# Reading a minibinder's interface with adenylate kinase

The target is adenylate kinase from the Parcubacteria group.

Target sequence: MNDKRYNIVFIGRSGCGKGTQAELLKTLLEKRDGAGNILYVYTGARLRELAGHSEFFTARLLDKKSLKSGELTPNSLAIWACTTEFIHGVTENNHIIVDGSPRAALEAEALDEMFDFLERNNLFHIWLNVSEEWANARMEERGRSDDSPESIRHRLAYYERDVVPAIEFYKKDKKHKFVEINGEQSIEKVHEDIVKAVGL

Starting minibinder: LMDRLRELLEEGLADPDAFAALVMAAFREAEDGDPDDRDPARQERAQREFEEFMGEVLERGEPFEDLAERFKGDRRFRRYLEEYRRRR

Modelled complex:
């Protein structure tokens, strides 16, 4: 049976355009199926909301360690944020777009378990593939960037350590649809490629 | 992203739905940060760039009132626009 509910998960290098492409797909689906039919999951917003509850010690540490100091958010908090969005927002009929998760293989596994529990069969894992060279060229093109060589090295290390294993987990998964998209194109061309790949 | 938004603004909004989608993507990054990149300096820069861009959008006047209509369903962004206009 064809499941007409779309479930889209984006993954890729920091700065590859996941949020941009997610918003374009959201707009397309809203235009086709109505604005009330999309759950947009953005874990960054939930985490920032939690950090604003200074009455909780965990929220104060999240704010101090992650949001102000740049440490990566623990997998458990990222999973909590994503799961909470699902609990509050999934309906029998809506589409789901996930932006900002997964960032690691543990998150990818947990996310797929949730989609399986929700009986979502039309799930696309979309890898927006950009090279380090392309990403660094974008930083250099700005010329006035405050990015240090240390900051660039940290982003590379994070990608290799955490994000690549999550991509490999999705590639090995034969149950769902893995899609590689060349992210080194204009925003519009990347959007067109995604739309074609998912059958919209 | 911000470069493409400025190009679309200069082109006269031939595709307002695409423009609105890109504005929302920029707003989310400015307000909530990038979970994949927790550099506070980058977030502060994104916030400044978005604020400057929105100033340019709102100074254009009447053609961008349709944008406010497109964003009315997003409570956070609508509140942001109302506060921005109040400060002017």
């Amino acid at each position: 049976m064809n499941d007409k509910r779309y479930n889209i998960v984006f993954i890729g290098r920091s700065g590859c355009g996941k949020g941009t492409q997610a918003e374009l797909l959201k707009t397309l689906l809203e235009k086709r199926d109505g604005a009330g039919n999309i759950l947009y999951v953005y874990t960054g917003a939930r985490l920032r909301e939690l950090a604003g509850h200074s009455e909780f010690f965990t929220a104060r540490l999240l704010d101090k360690k992650s949001l102000k100091s740049g440490e990566l958010t623990p997998n458990s908090l990222a999973i909590w944020a994503c799961t909470t969005e699902f609990i509050h927002g999934v309906t029998e009929n809506n589409h789901i777009i996930v932006d900002g998760s997964p960032r690691a293989a543990l998150e990818a596994e947990a996310l797929d378990e949730m989609f399986d529990f929700l009986e979502r069969n039309n799930l696309f894992h979309i890898w927006l593939n950009v090279s380090e060279e392309w990403a660094n060229a974008r930083m250099e093109e700005r010329g006035r960037s405050d990015d240090s060589p240390e900051s660039i090295r940290h982003r590379l290390a994070y990608y290799e350590r955490d994000v690549v294993p999550a991509i490999e987990f999705y590639k090995k998964d034969k149950k769902h649809k893995f899609v590689e998209i060349n992210g080194e194109q204009s925003i519009e061309k990347v959007h067109e490629d995604i739309v074609k790949a998912v059958g919209l | 992203l911000m470069d493409r938004l400025r190009e679309l603004l200069e082109e006269g909004l031939a595709d307002p739905d695409a423009f609105a989608a890109l504005v929302m993507a920029a707003f989310r990054e400015a307000e909530d940060g990038d979970p994949d990149d927790r550099d506070p300096a980058r977030q502060e820069r994104a916030q400044r760039e978005f604020e400057e861009f929105m100033g340019e959008v709102l100074e254009r006047g009447e053609p961008f009132e349709d944008l406010a209509e497109r964003f009315k369903g997003d409570r956070r962004f609508r509140r942001y626009l109302e506060e921005y206009r109040r400060r002017r």

Every structure and binding outcome described here is a computational prediction, not a measurement.

## 1. Ala25 to Ile and Asp37 to Gln

In the starting binder, our first parent sequence, Ala25 rests against target Glu23 and Asp37 forms a salt bridge with target Arg155. What happens when they become Ile and Gln?

The mutant scores far below the parent sequence and has no reliable placement on the target. Added bulk or lost charge could be responsible, but the paired mutations cannot be separated.

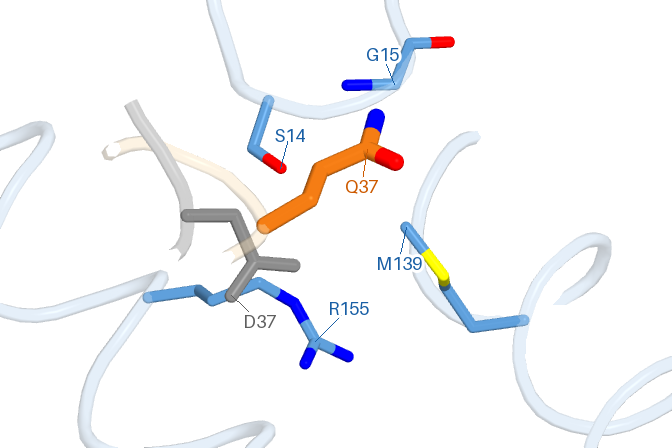
Asp37 to Gln near target Ser14 and Arg155, with the old side chain in gray, the new one in orange and target residues in blue. Only one of the repeated predictions is pictured each time, with dashes for its possible hydrogen bonds; only those that persist from model to model count as bonds in the text.

## 2. Leu1 to Met and Glu29 to Phe

Binder Leu1 grazes target Thr20 and Ile187, while Glu29, in helix 2, only brushes target Tyr42. How do Met and Phe fare at these marginal positions?

They underperform badly in silico, and no dependable binding arrangement emerges. The faint original contacts do not explain so large a drop.

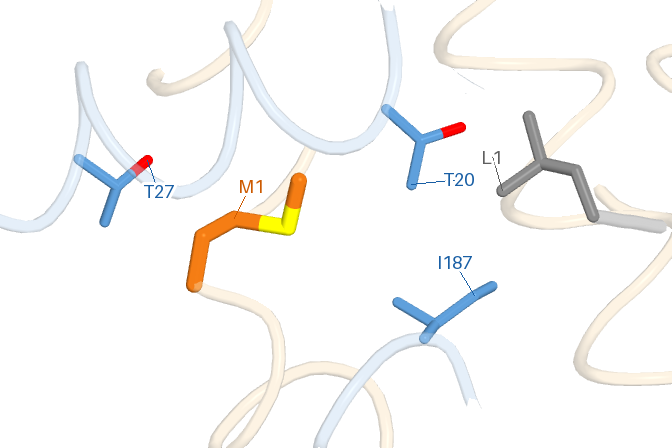
Leu1 to Met, overlaid on the parent's pose, with target Thr20, Thr27 and Ile187.

## 3. Asp17 to Gly and Arg28 to Phe

On binder helix 2, Asp17 pairs with target Lys31, and Arg28 pairs with target Glu23 while lying against Tyr40 and Tyr42. What do Gly and Phe do in their place?

The mutations are predicted to weaken binding greatly, leaving the binder's position uncertain. Neither replacement can form a salt bridge, and glycine may also loosen the helix.

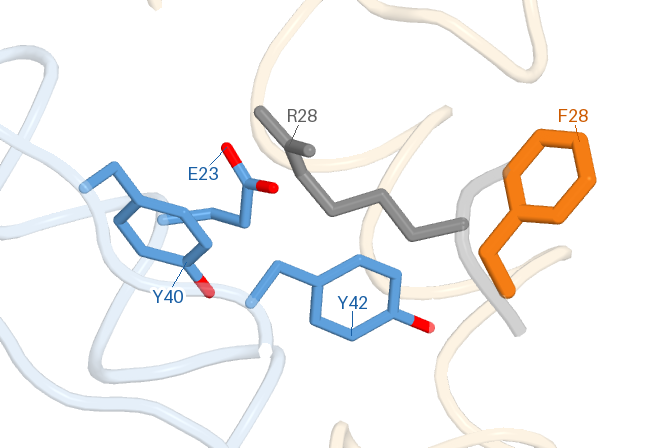
Arg28 to Phe beside target Glu23, Tyr40 and Tyr42.

## 4. Arg38 to Tyr

Binder Arg38, in the loop after helix 2, leans on target Leu67. How does tyrosine compare?

This mutant scores above the parent sequence and replaces it. Tyr38 touches target Ser66 as well as Leu67, and an aromatic ring probably suits the leucine better than a charged side chain does. Elsewhere, binder Pro35 gains a backbone hydrogen bond to target Arg103, while binder Glu31 loses one to target Arg48.

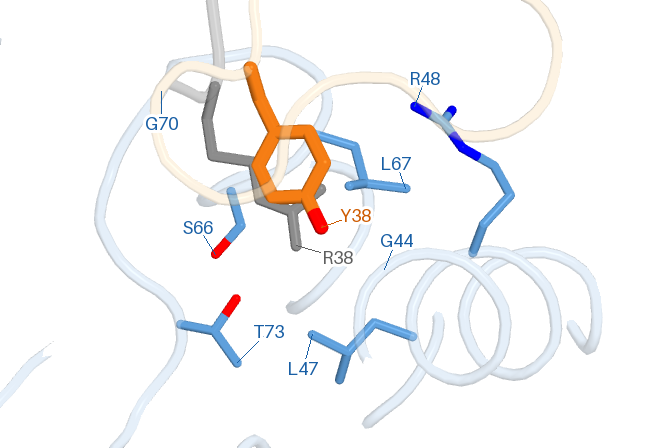
Arg38 to Tyr among target residues including Ser66 and Leu67.

## 5. Asp32 to Glu and Pro35 to Asp

Binder Asp32 lies against target Tyr42, Gly44 and Ala45, with a backbone hydrogen bond to Arg48. Binder Pro35 contacts target Gly44, Gly100 and Arg103. What follows from lengthening one acid and adding another?

The pair underperforms the parent sequence in silico. Glu32 gains a salt bridge to target Arg48, but both positions lose Gly44, and Asp35 keeps only Gly100. The new bridge may not repay the lost packing and the loss of proline's rigidity.

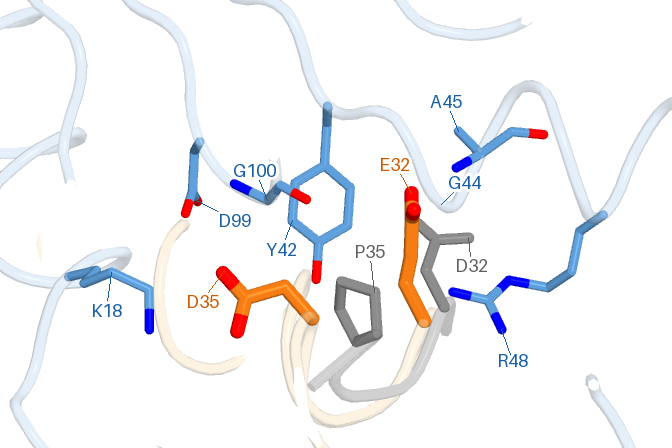
Asp32 to Glu and Pro35 to Asp near target Gly44, Arg48 and Gly100.

## 6. Asp37 to Asn

Asparagine keeps the shape of binder Asp37 but not the charge that pairs with target Arg155. Does the difference matter?

The mutant scores about level with the parent sequence, which is retained. Asn37 still lies against Arg155, so the salt bridge seems dispensable. Lost charge alone is therefore an unlikely explanation for the first mutant.

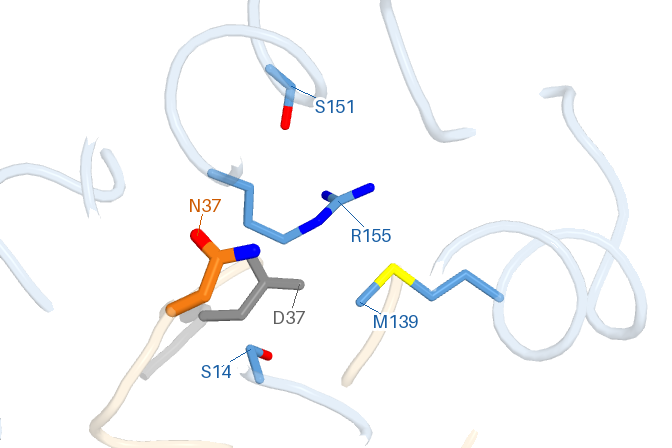
Asp37 to Asn with target Ser14, Met139, Ser151 and Arg155.

## 7. Ala21 to Tyr and Asp36 to Asn

Binder Ala21 sits against target Glu23 and Leu24. Binder Asp36 touches target Ser14 and Arg103, pairs with Lys18 and hydrogen-bonds to Tyr158. What is the effect of a ring at the first position and an amide at the second?

Predicted binding weakens sharply, and the binder finds no convincing position. Tyrosine may crowd the helix contact, or the loop may need its charge beside target Lys18.

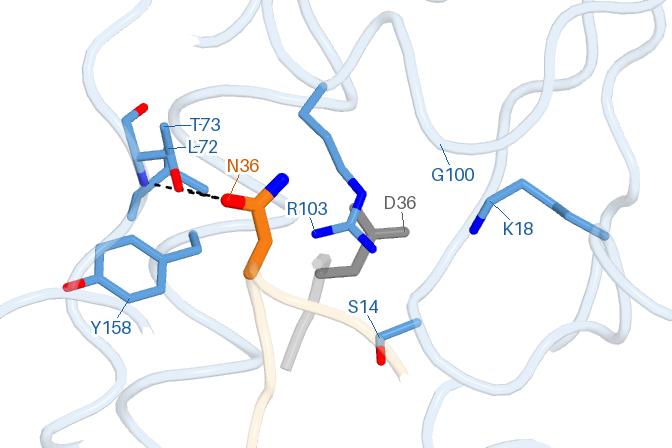
Asp36 to Asn among target residues including Ser14, Lys18, Arg103 and Tyr158.

## 8. Leu22 to Ser and Asp32 to Val

Binder Leu22 nestles against target Thr20, Leu24 and Ile187, and Asp32 covers the patch around target Tyr42 and Ala45. How does helix 2 respond to Ser and Val?

The mutant falls far below the parent sequence in silico, without a trustworthy model of the complex. Serine gives up hydrophobic surface and branched valine is less suited to helices, so either could contribute.

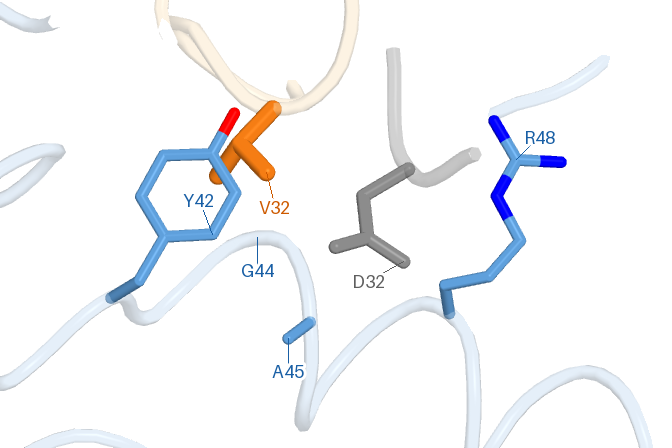
Asp32 to Val, overlaid on the parent's pose, with target Tyr42, Gly44, Ala45 and Arg48.

## 9. Ala25 to Val and Asp32 to Phe

Binder Ala25 touches target Glu23, and Asp32 still faces target Tyr42, Gly44 and Ala45. What if both become larger and more hydrophobic?

The mutations are predicted to strengthen binding, and this mutant becomes the parent sequence. Val25 now meets target Gly19 and Thr20. Phe32 keeps the old contacts and also lies along target Arg48. Binder Arg28 gains a hydrogen bond to target Tyr40, although binder Arg4 lets go of target Ile187 and Glu188. Fuller packing is a plausible reason, but neither mutation can take sole credit.

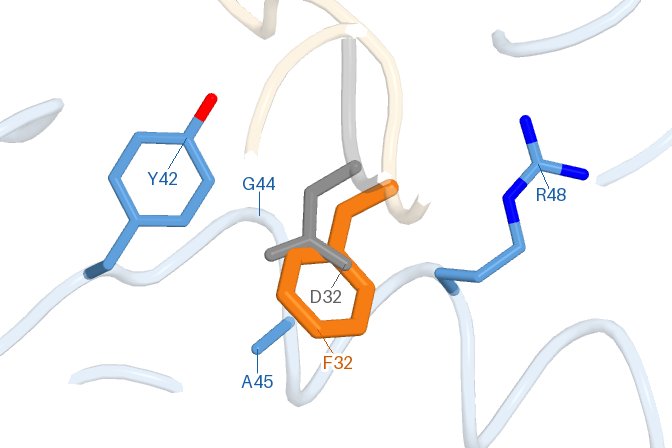
Asp32 to Phe beside target Tyr42, Gly44, Ala45 and Arg48.

## 10. Tyr38 to Phe

Binder Tyr38 rests on target Ser66 and Leu67. What does removing its hydroxyl do?

Predicted binding is essentially unchanged, and the parent sequence keeps Tyr38. Phe38 holds both contacts and adds target Leu47, while binder Arg42 loses its salt bridge to target Asp147. The ring, rather than the hydroxyl, appears to be the useful part.

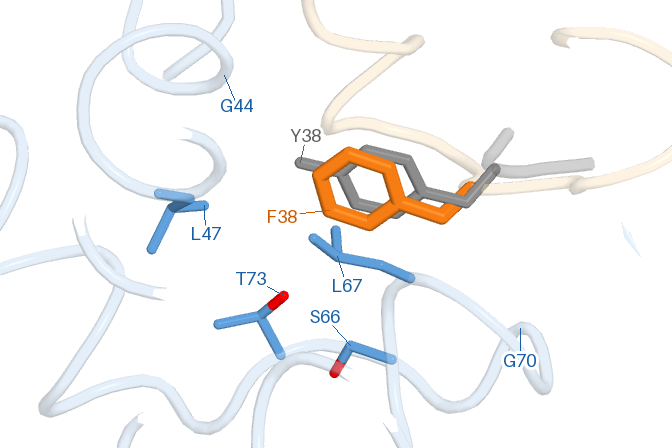
Tyr38 to Phe near target Leu47, Ser66 and Leu67.

## 11. Glu49 to Gly

The binder's Glu49, in helix 3, forms a salt bridge with target Arg144. How does the design fare without this side chain?

It scores far below the parent sequence, and its docking becomes uncertain. Glycine removes the charge pair and tends to destabilize helices, and this mutant cannot distinguish the two effects.

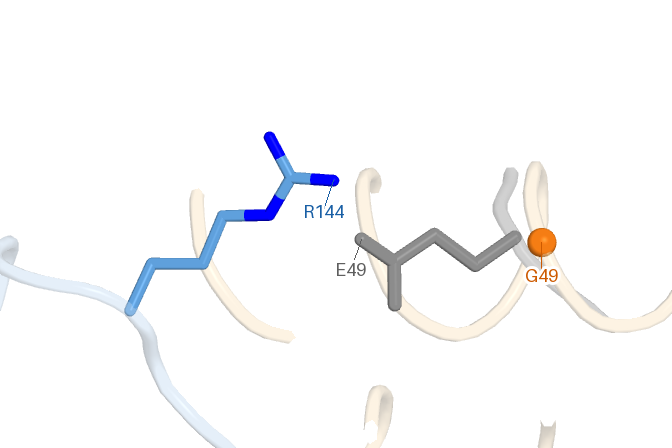
Binder Glu49 to Gly, overlaid on the parent's pose, with target Arg144.

## 12. Phe32 to Met

Binder Phe32 spans target Tyr42, Gly44, Ala45 and Arg48, with a backbone hydrogen bond to the last. What changes with methionine, also hydrophobic but flexible?

The mutant underperforms by a wide margin in silico. Met32 loses Gly44 and the hydrogen bond, and binder Arg76 loses its salt bridges to target Glu49 and Glu85. Hydrophobicity alone seems insufficient: a flat, rigid ring probably fits this surface better.

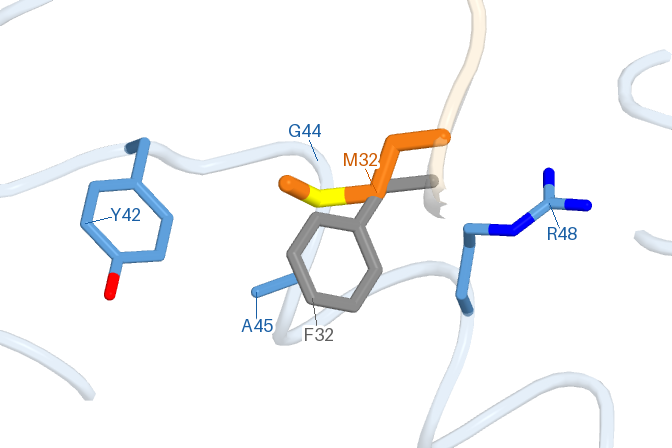
Phe32 to Met with target Tyr42, Gly44, Ala45 and Arg48.

## 13. Asp36 to Ser

In the current parent sequence, binder Asp36 touches target Ser14 and pairs with Lys18. How does a small, neutral, polar residue compare?

Serine is predicted to weaken binding. It touches target Arg103 instead of those partners, and binder Arg42 parts from target Asp147. That second bridge also vanished with Phe38 at no clear cost, so the missing charge beside Lys18 is the likelier cause.

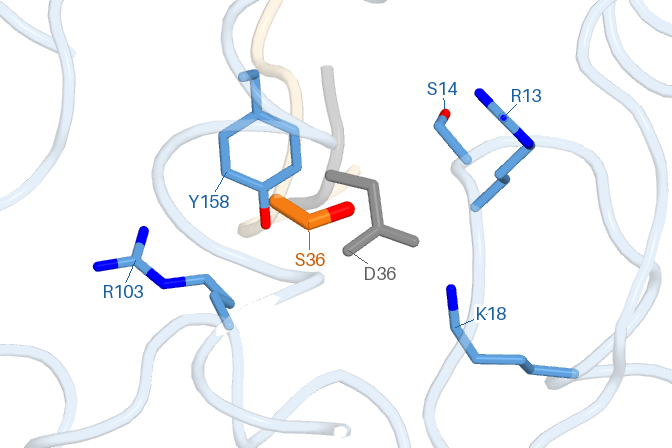
Asp36 to Ser near target Ser14, Lys18 and Arg103.

## 14. Arg28 to Met

Binder Arg28 pairs with target Glu23, hydrogen-bonds to Tyr40 and lies against both Tyr40 and Tyr42. What happens with a long but uncharged side chain?

This mutant scores far below the parent sequence. Met28 makes no lasting target contact, the binder shifts, and its Phe32 slips off target Gly44 and Arg48. Arginine's charged tip likely anchors helix 2, which also fits the earlier result with Phe28.

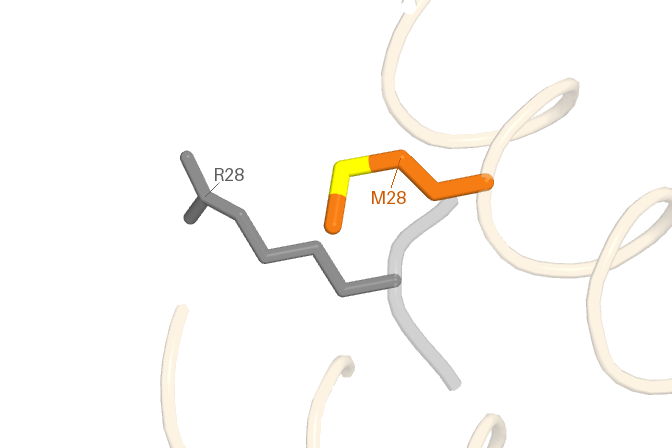
Arg28 to Met, with the old binder overlaid on the new pose and no target residue close enough to draw.

## 15. Asp15 to Glu and Arg70 to Pro

Binder Asp15 sits in a loop near the like-charged target Glu188, and Arg70, in helix 4, just reaches target Thr27. What do Glu and Pro bring?

Together they underperform the parent sequence in silico. Glu15 remains near Glu188, Pro70 grazes target Glu30, and binder Arg28 loses its hydrogen bond to target Tyr40. The repulsion persists and proline may distort the helix, though their separate effects are unknown.

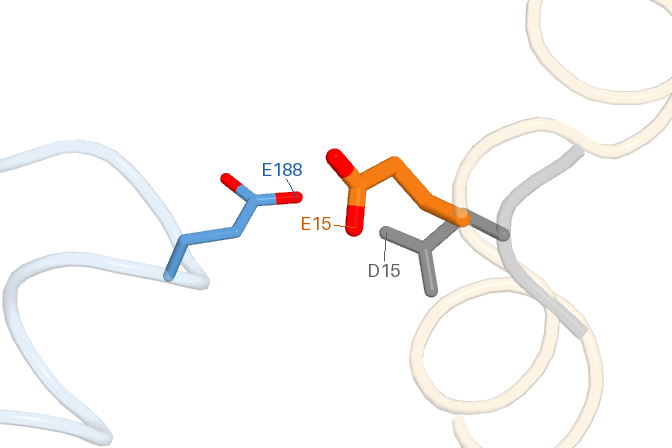
Asp15 to Glu beside target Glu188.

## 16. Arg76 to Phe

Binder Arg76, in helix 5, touches target Ala45 and pairs with target Glu49 and Glu85, but also approaches the positive Arg46. How does phenylalanine fare in these mixed surroundings?

It scores about the same, so the parent sequence stands. Phe76 rests on target Ala45 and Glu49, and binder Arg75 takes up a salt bridge with that glutamate. This substitute pairing and the removed repulsion may offset the lost bridges.

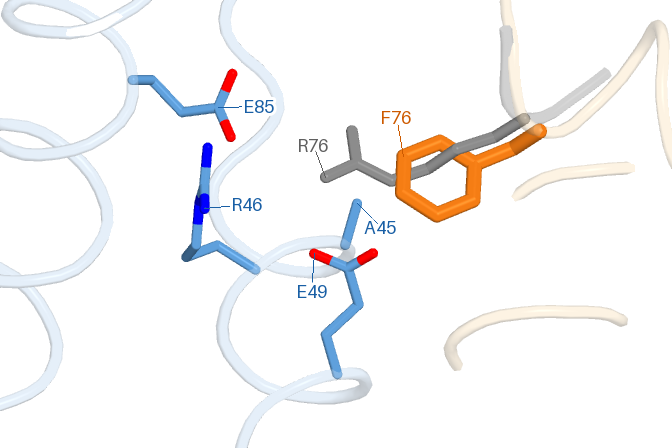
Arg76 to Phe with target Ala45, Arg46, Glu49 and Glu85.

## What the predictions favor

The best design is mutant 9, which carries Ala25 to Val, Asp32 to Phe and Arg38 to Tyr. It scores far above the starting binder, with a confidently modelled interface.

Final minibinder: LMDRLRELLEEGLADPDAFAALVMVAFREAEFGDPDDYDPARQERAQREFEEFMGEVLERGEPFEDLAERFKGDRRFRRYLEEYRRRR

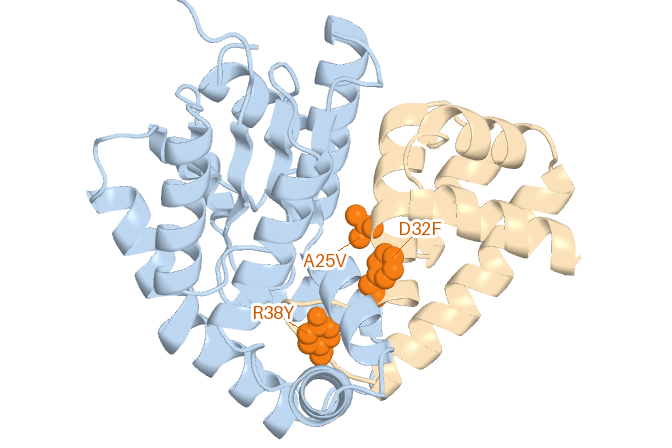
The final complex, with the target in pale blue, the binder in pale orange and side chains that differ from the start as orange spheres.

On binder helix 2, the predictions favor Arg28 against target Glu23, Tyr40 and Tyr42, and Phe32 across target Tyr42, Gly44, Ala45 and Arg48. Val25 fits beside target Gly19 and Thr20, though its own contribution is not isolated. In the following loop, they favor acidic Asp36 beside target Lys18 and an aromatic ring at position 38 on target Leu67. In helix 3, they favor keeping binder Glu49 opposite target Arg144.

Salt bridges are not equally valuable in these models: binder position 37 accepts Asn, and position 76 accepts Phe. The predictions argue against Met at 28 or 32, Ser at 36 and Gly at 49. Evidence from paired mutations also suggests caution about adding bulk at 21, replacing Leu22 or Pro35, and placing glycine or proline within the binder's helices.